Mutating a nanobody against a Bacillus DUF1798 family protein

Target, a DUF1798 family protein from Bacillus: MKNSQALMYTKQLETLLLEIDDIYEKTRDSKEEHDFYKIIEPFVNHAIELSSKWREAIDVIIAERSTYFIGERQLDQIQDNISKLSVQAFHYMTSYKLFKSYLQSTKFLLTTIIRQLQR

Starting nanobody, numbered sequentially along the chain: QVQLVESGGGLVQAGGSLRLSCAASRRLSVNSAMAWFRQAPGKEREFVAKINQDDGSTTYGDSVKGRFTISRDNAEYLVYLQMDSLKPEDTAVYYCAAELVAGGSNDPSSYFYWGQGTQVTVSS

The predicted pose of the binder on its target:
């Protein structure tokens, strides 16, 4: 059942990426500035906490299985991207091309991990 | 993009009942919350009820407690407001709204997504 916890958190990160994308699209369309303490900070803190819980769960799986091809650098990249994107989504001046590029690369990595966990 | 769409508003006699529905176009996070606010003419938006998506816990405004019930389906895409024992002072536009992360105040400024509203009119 350790796979099920890691899978759960990985799927929750996928859902979080969809939310980050939705926030960015709405922010970009409206050009609205958002309240930092009431909206931005709680969401960013949640994103960081979720990615941390995910990393703990994934690290347990990797320690128990010697054959995963996902490396520590890719895991770090996922956490870094989640942290950065969760903030950038609230700023309408964030580069569309770069934001979408990081979003898609992060989603690709998460999808790959899900497939590995389901083998 | 997330869209919230209210339905079920209308005209009802005092003492009657209505059930409002709010449909979200996409599943929101398990850590989010959905809420109902209402706005009567010339007044500020008033908190009505909130349901947390993770555990289903609920909070109610003082003026509706005991008369209104917020609930959700298992898919967490749909939230209901059952309004019983309706009074003329319940007449308002009712709005569905969502917090990105549950635990904010009952203040409208804590809510990121908003529906367009549905009119409820209670005649005496």
């Amino acid at each position: 059942m350790k796979n099920s916890q890691a899978l759960m958190y990985t799927k929750q990160l996928e859902t979080l990426l969809l939310e980050i994308d939705d926030i960015y699209e709405k922010t970009r369309d409206s050009k609205e500035e958002h309240d930092f303490y009431k909206i931005i900070e709680p969401f960013v803190n949640h994103a960081i906490e979720l990615s941390s819980k995910w990393r703990e769960a994934i690290d347990v799986i990797i320690a128990e299985r010697s054959t995963y091809f996902i490396g520590e650098r890719q895991l770090d990249q996922i956490q870094d991207n989640i942290s950065k994107l969760s903030v950038q989504a609230f700023h309408y001046m964030t580069s569309y091309k770069l934001f979408k590029s990081y979003l898609q690369s992060t989603k690709f990595l998460l999808t790959t991990i899900i497939r590995q966990l389901q083998r | 993009q997330v869209q919230l769409v209210e339905s079920g508003g209308g005209l009802v006699q005092a003492g009657g009942s209505l059930r409002l529905s709010c449909a979200a176009s996409r599943r929101l996070s398990v850590n989010s919350a959905m809420a109902w606010f209402r706005q009567a003419p010339g007044k500020e938006r008033e908190f009505v009820a909130k349901i947390n998506q993770d555990d289903g816990s609920t909070t109610y405004g003082d003026s509706v407690k005991g008369r209104f019930t917020i609930s959700r389906d298992n898919a967490e895409y749909l939230v209901y407001l059952q309004m019983d024992s309706l009074k003329p002072e319940d007449t308002a536009v009712y709005y569905c709204a969502a917090e990105l992360v549950a635990g904010g105040s009952n203040d409208p400024s804590s809510y990121f997504y908003w529906g367009q509203g549905t009119q409820v009119t209670v005649s005496s």

All structures and effects described here are computed predictions, not experimental measurements.

The first variant changes the nanobody's Ser109 to Asp and Ser110 to Thr, both in CDR3. Ser109 hydrogen-bonds to target Lys38, while Ser110 grazes target Lys38 and Ile39. Going by predicted binding, would I regret ordering it?

Prediction: Probably; binding gets much worse. No reliable bound structure emerges, and the contacts do not explain why. The starting design remains the current lead.

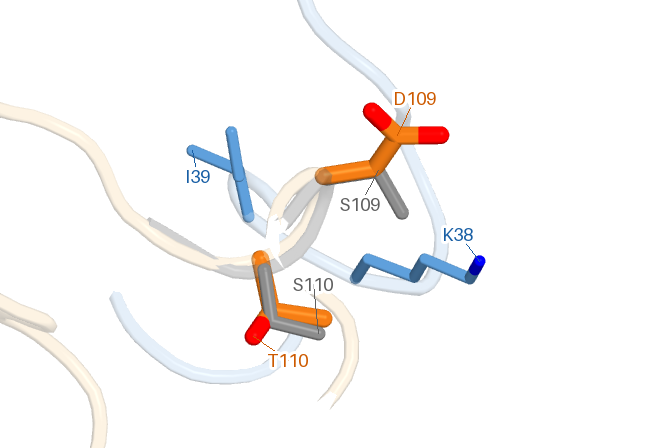
Ser109 to Asp and Ser110 to Thr, overlaid on the earlier pose by target Lys38 and Ile39, with old side chains gray, new ones orange and target residues blue. In every panel, a dashed line is a polar contact in that particular model; a bond that most other predictions lack is treated as absent in the text.

Now CDR3 takes Glu99 to Gln, Ser109 to Asp and Tyr111 to Phe. Glu99 has no lasting target contact, Ser109 hydrogen-bonds to target Lys38, and Tyr111 brushes target Ile39. Plainly, does this help or harm predicted binding?

Prediction: It helps, and this becomes the current lead. Asp109 forms a salt bridge with target Lys38, despite the like charge of target Asp35 nearby, and binder Ser29 gains a hydrogen bond to target Glu19. Gln99 and Phe111 add no contacts. Charge pairing may contribute, but Asp109 also appears in the first variant, so it cannot take sole credit.

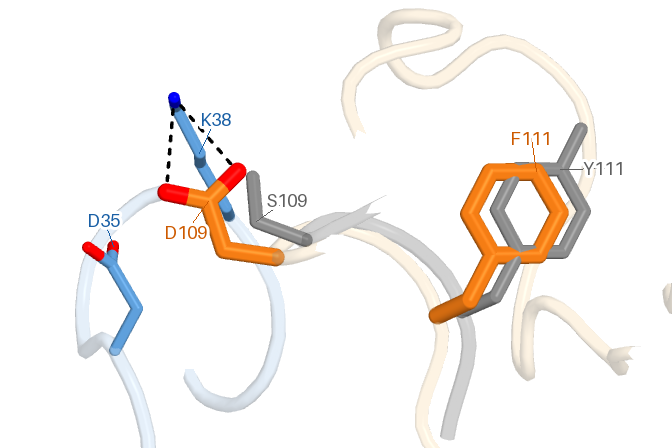
Ser109 to Asp and Tyr111 to Phe, with target Asp35 and Lys38.

The nanobody's Ser110 grazes target Lys38 and Ile39, and its Tyr113 rests against target Lys26. Do Ser110 to Asp and Tyr113 to Asn leave predicted affinity intact?

Prediction: No, affinity drops sharply, and the model finds no convincing placement. Asn may be too short and polar to replace a ring lying along a lysine's hydrocarbon stem.

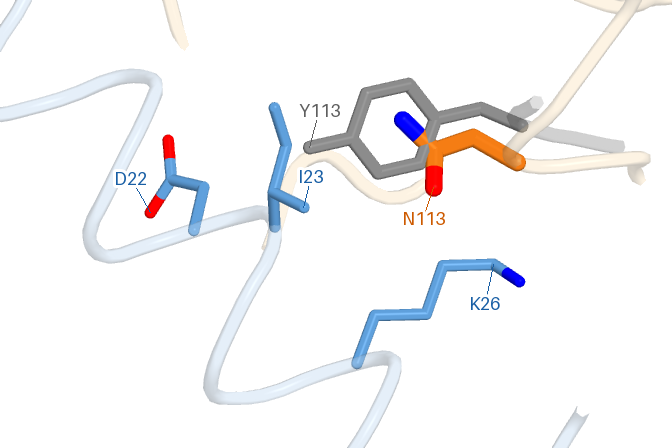
Tyr113 to Asn, overlaid on the earlier pose by target Asp22, Ile23 and Lys26.

Consider Arg26 to Lys in CDR1, with Val101 to Ala, Phe111 to Asp and Phe112 to Tyr in CDR3. Arg26 salt-bridges to target Asp22, Val101 contacts target Pro42, Phe43 and His46, and Phe111 skims target Ile39. Phe112 nestles among target Ile23, Lys26, His34, Ile39 and Phe90. Does this variant gain or lose predicted affinity?

Prediction: It loses a great deal, with no dependable pose. Ala offers less nonpolar surface, and Tyr may push a hydroxyl into a largely hydrophobic pocket, but neither is tested alone.

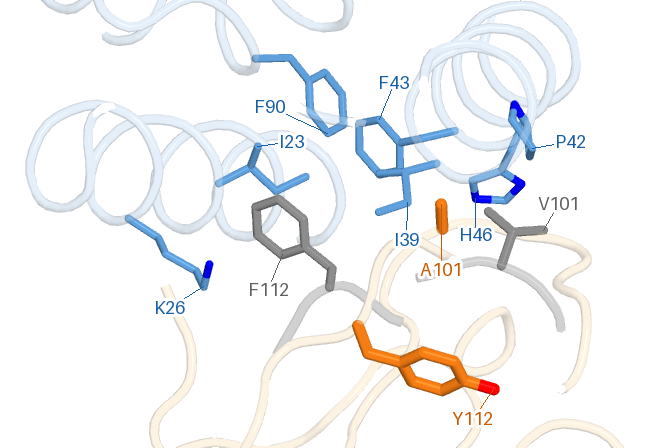
Phe112 to Tyr and Val101 to Ala, overlaid on the earlier pose by target Ile23, Ile39, Phe43 and Phe90.

Another variant combines Arg26 to Ile, Ser29 to Lys, Leu100 to Phe and Val101 to Leu. Arg26 pairs with target Asp22, and Ser29 bonds to target Glu19. Leu100 sits against target Ile23, Phe43 and Phe90, and Val101 against target Pro42, Phe43 and His46. Is it an order I'd regret, given its predicted binding?

Prediction: Probably; binding is far weaker, and the docking is uncertain. Ile cannot form a salt bridge, and two enlarged side chains may crowd the hydrophobic patch.

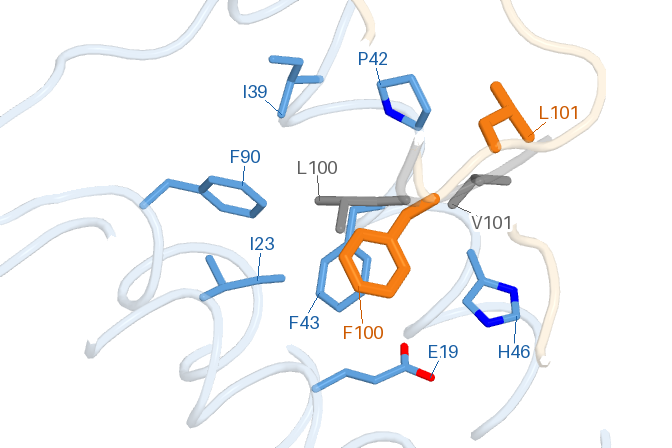
Leu100 to Phe and Val101 to Leu, overlaid on the earlier pose by target Ile23, Phe43, His46 and Phe90.

Take Arg26 to Lys, Ser29 to Met, Leu100 to Val and Ser110 to Gly. The first two positions hold target Asp22 and Glu19, Leu100 meets target Ile23, Phe43 and Phe90, and Ser110 grazes target Lys38 and Ile39. Is the set predicted to help or harm binding?

Prediction: It harms binding greatly. Binder Lys26 and Met29 make no stable contact, Val100 no longer reaches target Phe90, and Gly110 stays peripheral. Positive charge alone appears insufficient at position 26, and Val is probably too short at 100.

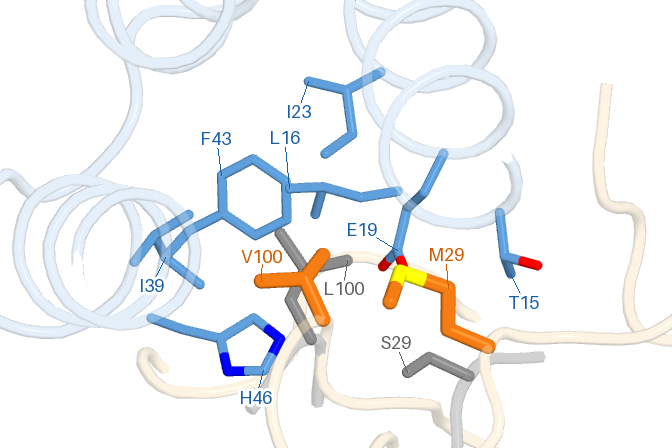
Leu100 to Val and Ser29 to Met, with target Glu19, Ile23 and Phe43.

Here the mutations are Asn31 to Ser, Asp109 to Gln, Ser110 to Ala and Phe112 to Val. Asn31, in CDR1, hydrogen-bonds to target His46, Asp109 pairs with target Lys38, Ser110 lightly touches that lysine, and Phe112 fills its pocket. Does predicted affinity stay intact?

Prediction: No, it falls steeply. Ser31 keeps the hydrogen bond and Ala110 remains marginal, but Gln109 loses the salt bridge. Val112 retains only target Lys26 and Ile39, and binder Val2 and Val101 slip off target Asp22 and Pro42, respectively. An underfilled pocket and a lost charge pair are likely causes.

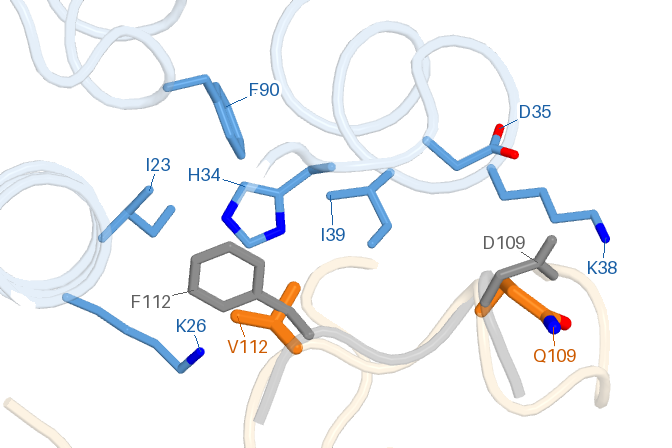
Phe112 to Val and Asp109 to Gln, with target Ile23, Lys26, Lys38, Ile39 and Phe90.

The nanobody's Asn31 leans on and hydrogen-bonds to target His46, while Ser110 skims target Lys38 and Ile39. With Asn31 to Ser and Ser110 to Thr, is affinity predicted to be gained or lost?

Prediction: It is gained, making this the current lead. Ser31 only brushes target His46, but Thr110 now presses against target Lys38, perhaps helped by its extra methyl. The Asp109 and Thr110 pair fares badly in the first variant, so its effect seems to depend on the surrounding sequence.

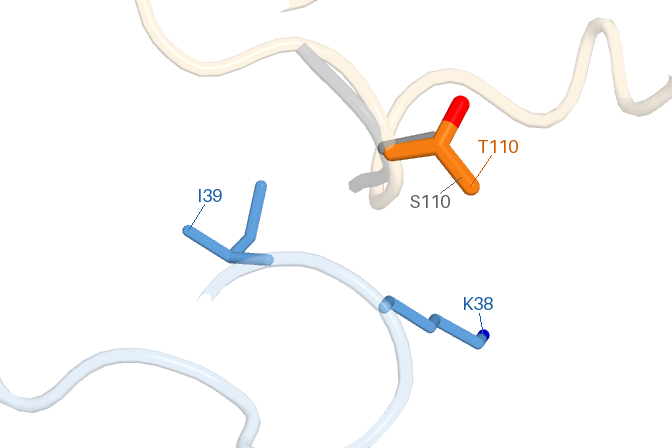
Ser110 to Thr, with target Lys38 and Ile39.

Suppose the nanobody takes Ser29 to Asp, Leu100 to Phe and Phe112 to His. Ser29 bonds to target Glu19, while Leu100 and Phe112 share target Ile23 and Phe90. Would predicted binding make me regret this order?

Prediction: Probably; binding is much poorer, with no trustworthy complex. The new Asp could repel target Glu19, His is more polar than the pocket seems to suit, and Phe100 may be too bulky.

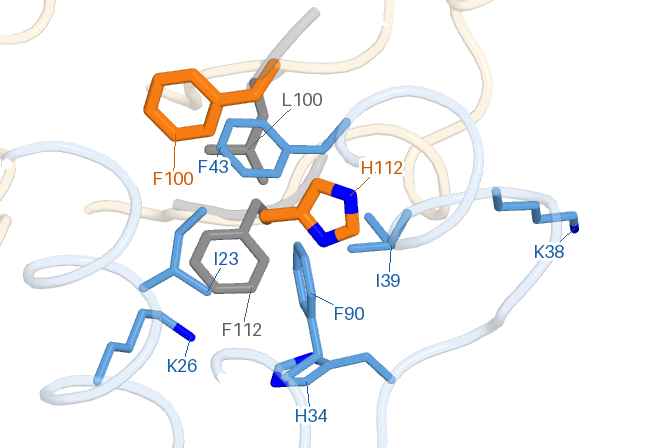
Phe112 to His and Leu100 to Phe, overlaid on the earlier pose by target Ile23, Ile39, Phe43 and Phe90.

This variant carries Arg26 to Gly, Asp109 to Ser, Phe112 to Pro and Tyr113 to Leu. Arg26 and Asp109 salt-bridge to target Asp22 and Lys38, respectively, and both aromatic rings touch target Lys26. Put plainly, does predicted binding benefit or suffer?

Prediction: It suffers badly, and no clear binding arrangement appears. Two charge pairs and two rings disappear together, and proline may also distort the loop.

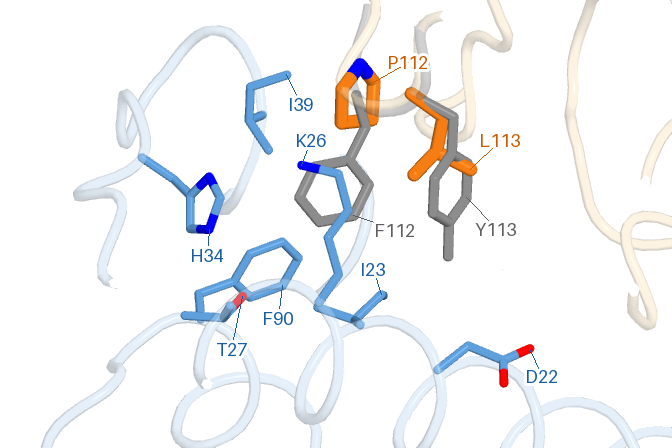
Phe112 to Pro and Tyr113 to Leu, overlaid on the earlier pose by target Ile23, Lys26, Ile39 and Phe90.

In CDR3, Gly103, Gly104 and Ser105 have no persistent contact with the target. Do Gly103 to Arg, Gly104 to Ala and Ser105 to Asp leave predicted affinity intact?

Prediction: Yes, it is about the same, and the current lead stays. Arg103 hydrogen-bonds to the backbone of target Lys38, and binder Arg26 adds packing against target Asp22. Ala104 and Asp105 make no steady contact. The added contacts bring no clear net gain.

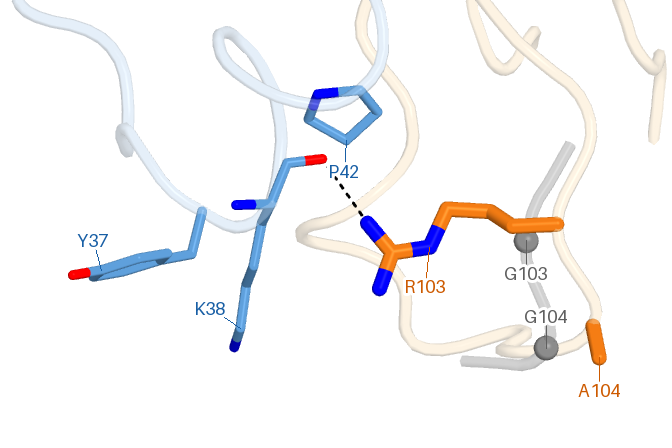
Gly103 to Arg and Gly104 to Ala, with target Tyr37, Lys38 and Pro42.

Now try Ser31 to Gly, Asp109 to Phe and Phe112 to Trp. Ser31 brushes target His46, Asp109 pairs with target Lys38, and Phe112 occupies the pocket by target Ile23 and Phe90. Does the variant gain or lose predicted affinity?

Prediction: It loses heavily. Trp112 keeps the same neighbours and Gly31 stays marginal, but Phe109 merely grazes target Ile39. Binder Gln1, Asp107 and Tyr113 lose their holds on target Asp29, Lys38 and Lys26, respectively, though binder Val30 reaches target Gln12. The bulkier residues may shift the nanobody, while target Lys38 is left without either salt bridge.

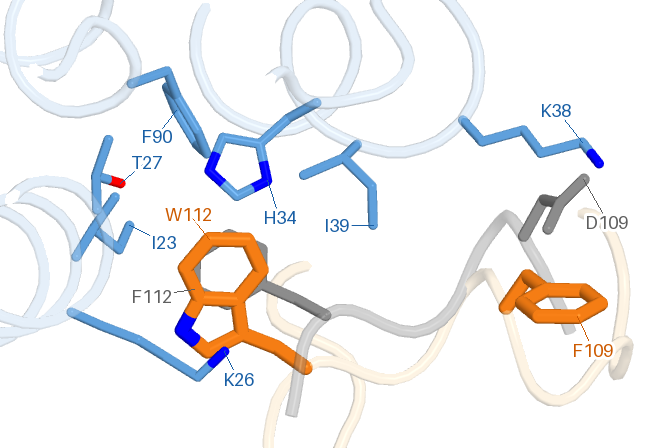
Phe112 to Trp and Asp109 to Phe, with target Ile23, Lys26, Lys38, Ile39 and Phe90.

The nanobody's Asp107 and Asp109 both salt-bridge to target Lys38. On predicted binding, would I regret ordering Asp107 to Ser with Asp109 to Glu?

Prediction: Probably; binding gets worse. Ser107 loses contact, and Glu109 lies against the lysine without a salt bridge. Binder Ser29 gains packing on target Glu19, while Val101 leaves target Pro42. Losing both charge pairs is the likely cost, and Glu's extra length may misplace its carboxylate.

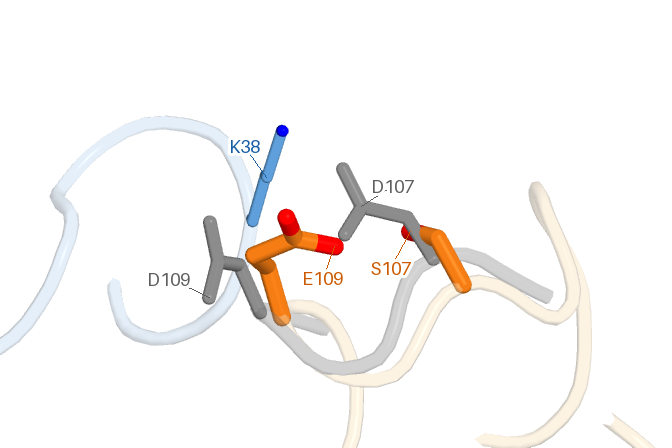
Asp109 to Glu and Asp107 to Ser, with target Lys38.

Consider Ser29 to Gln, Ser31 to Gln, Phe112 to Pro and Tyr113 to His. Ser29 bonds to target Glu19, Ser31 skims target His46, Phe112 fills its pocket, and Tyr113 lies along target Lys26. Do these help or harm predicted binding?

Prediction: They harm it severely, leaving no credible pose. As before, Pro112 probably cannot stand in for the aromatic ring, though the other mutations may share the blame.

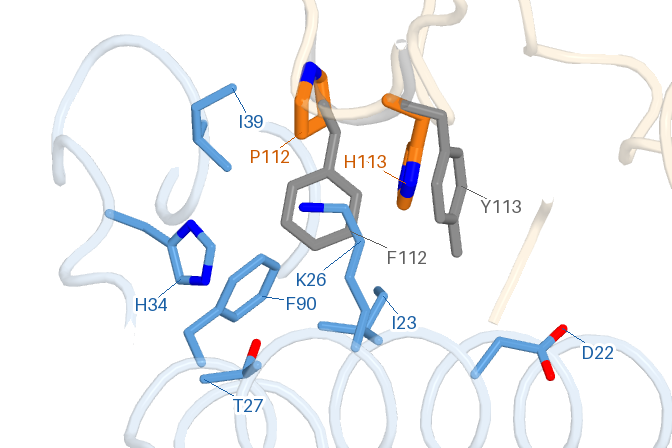
Phe112 to Pro and Tyr113 to His, overlaid on the earlier pose by target Ile23, Lys26, Ile39 and Phe90.

Here CDR3 takes Leu100 to Gly, Asp107 to His, Phe112 to Trp and Tyr113 to Gln. Leu100 and Phe112 cover target Ile23 and Phe90, Asp107 pairs with target Lys38, and Tyr113 contacts target Lys26. Does predicted affinity survive intact?

Prediction: No, it drops a long way, and the model cannot settle on a complex. Gly removes a hydrophobic anchor and His removes a negative charge, which a larger ring at 112 seems unable to offset.

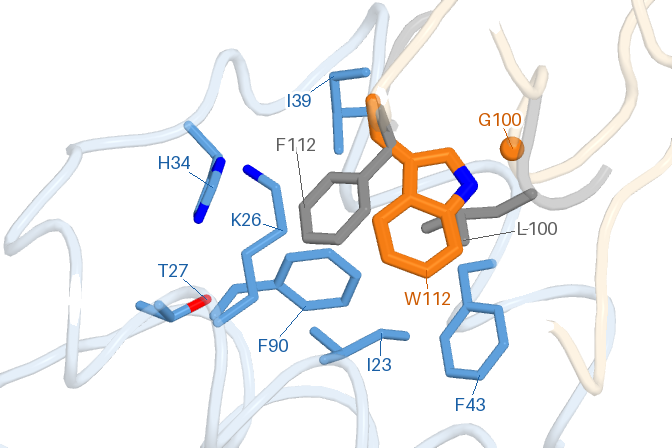
Phe112 to Trp and Leu100 to Gly, overlaid on the earlier pose by target Ile23, Ile39, Phe43 and Phe90.

Take Val30 to Asp in CDR1, Asn52 to Asp in CDR2, and Gly103 to Arg and Ser105 to Asp in CDR3. None of the old residues steadily touches the target. Is predicted affinity gained or lost?

Prediction: It is gained, and this becomes the current lead. Arg103 hydrogen-bonds to the backbone of target Tyr37 and Lys38, and binder Arg26 adds packing against target Asp22. The new aspartates make no lasting contact. Arg103 and Asp105 also occur in the earlier neutral variant, so Asp30, Asp52 or keeping Gly104 may matter indirectly; the contacts cannot say which.

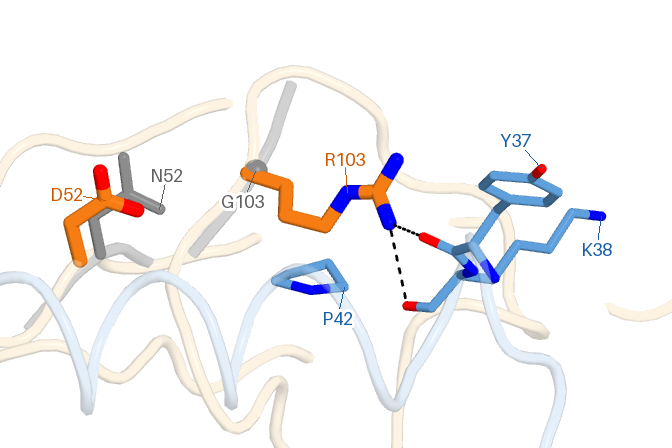
Gly103 to Arg and Asn52 to Asp, with target Tyr37, Lys38 and Pro42.

That variant is the best overall, with a confidently modelled interface and far better predicted binding than the start. It carries Asp30, Ser31, Asp52, Gln99, Arg103, Asp105, Asp109, Thr110 and Phe111.

Final nanobody: QVQLVESGGGLVQAGGSLRLSCAASRRLSDSSAMAWFRQAPGKEREFVAKIDQDDGSTTYGDSVKGRFTISRDNAEYLVYLQMDSLKPEDTAVYYCAAQLVARGDNDPDTFFYWGQGTQVTVSS

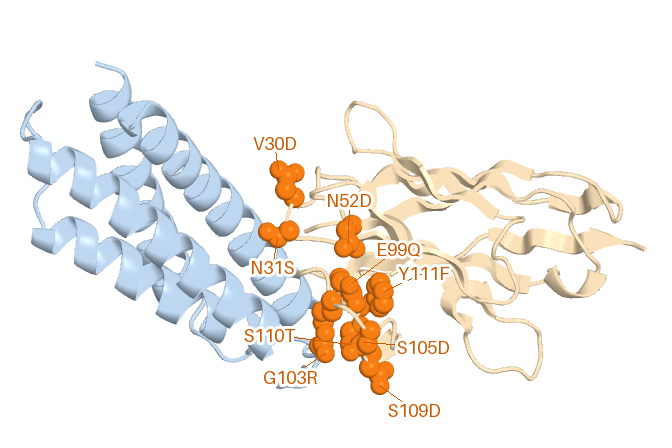
The whole final complex, with the target pale blue, the nanobody pale orange and side chains that differ from the start as orange spheres.

The predictions favor a closely fitted hydrophobic centre: binder Leu100, Val101 and Phe112 over target Ile23, Ile39, Phe43 and Phe90, with the Tyr113 ring along target Lys26. Around target Lys38, they favor short acidic side chains at 107 and 109, Thr at 110, and Arg103 reaching the target backbone. Elsewhere, they favor binder Arg26 against target Asp22, small polar Ser29 and Ser31 facing target Glu19 and His46, and framework Gln1 bonding to target Asp29.

They disfavor shrinking, enlarging or adding polarity to the hydrophobic centre, and giving up the salt bridges. Since the mutations come in groups, these preferences are inferences, and the predicted gains all come from variants that leave the centre alone and adjust its surroundings.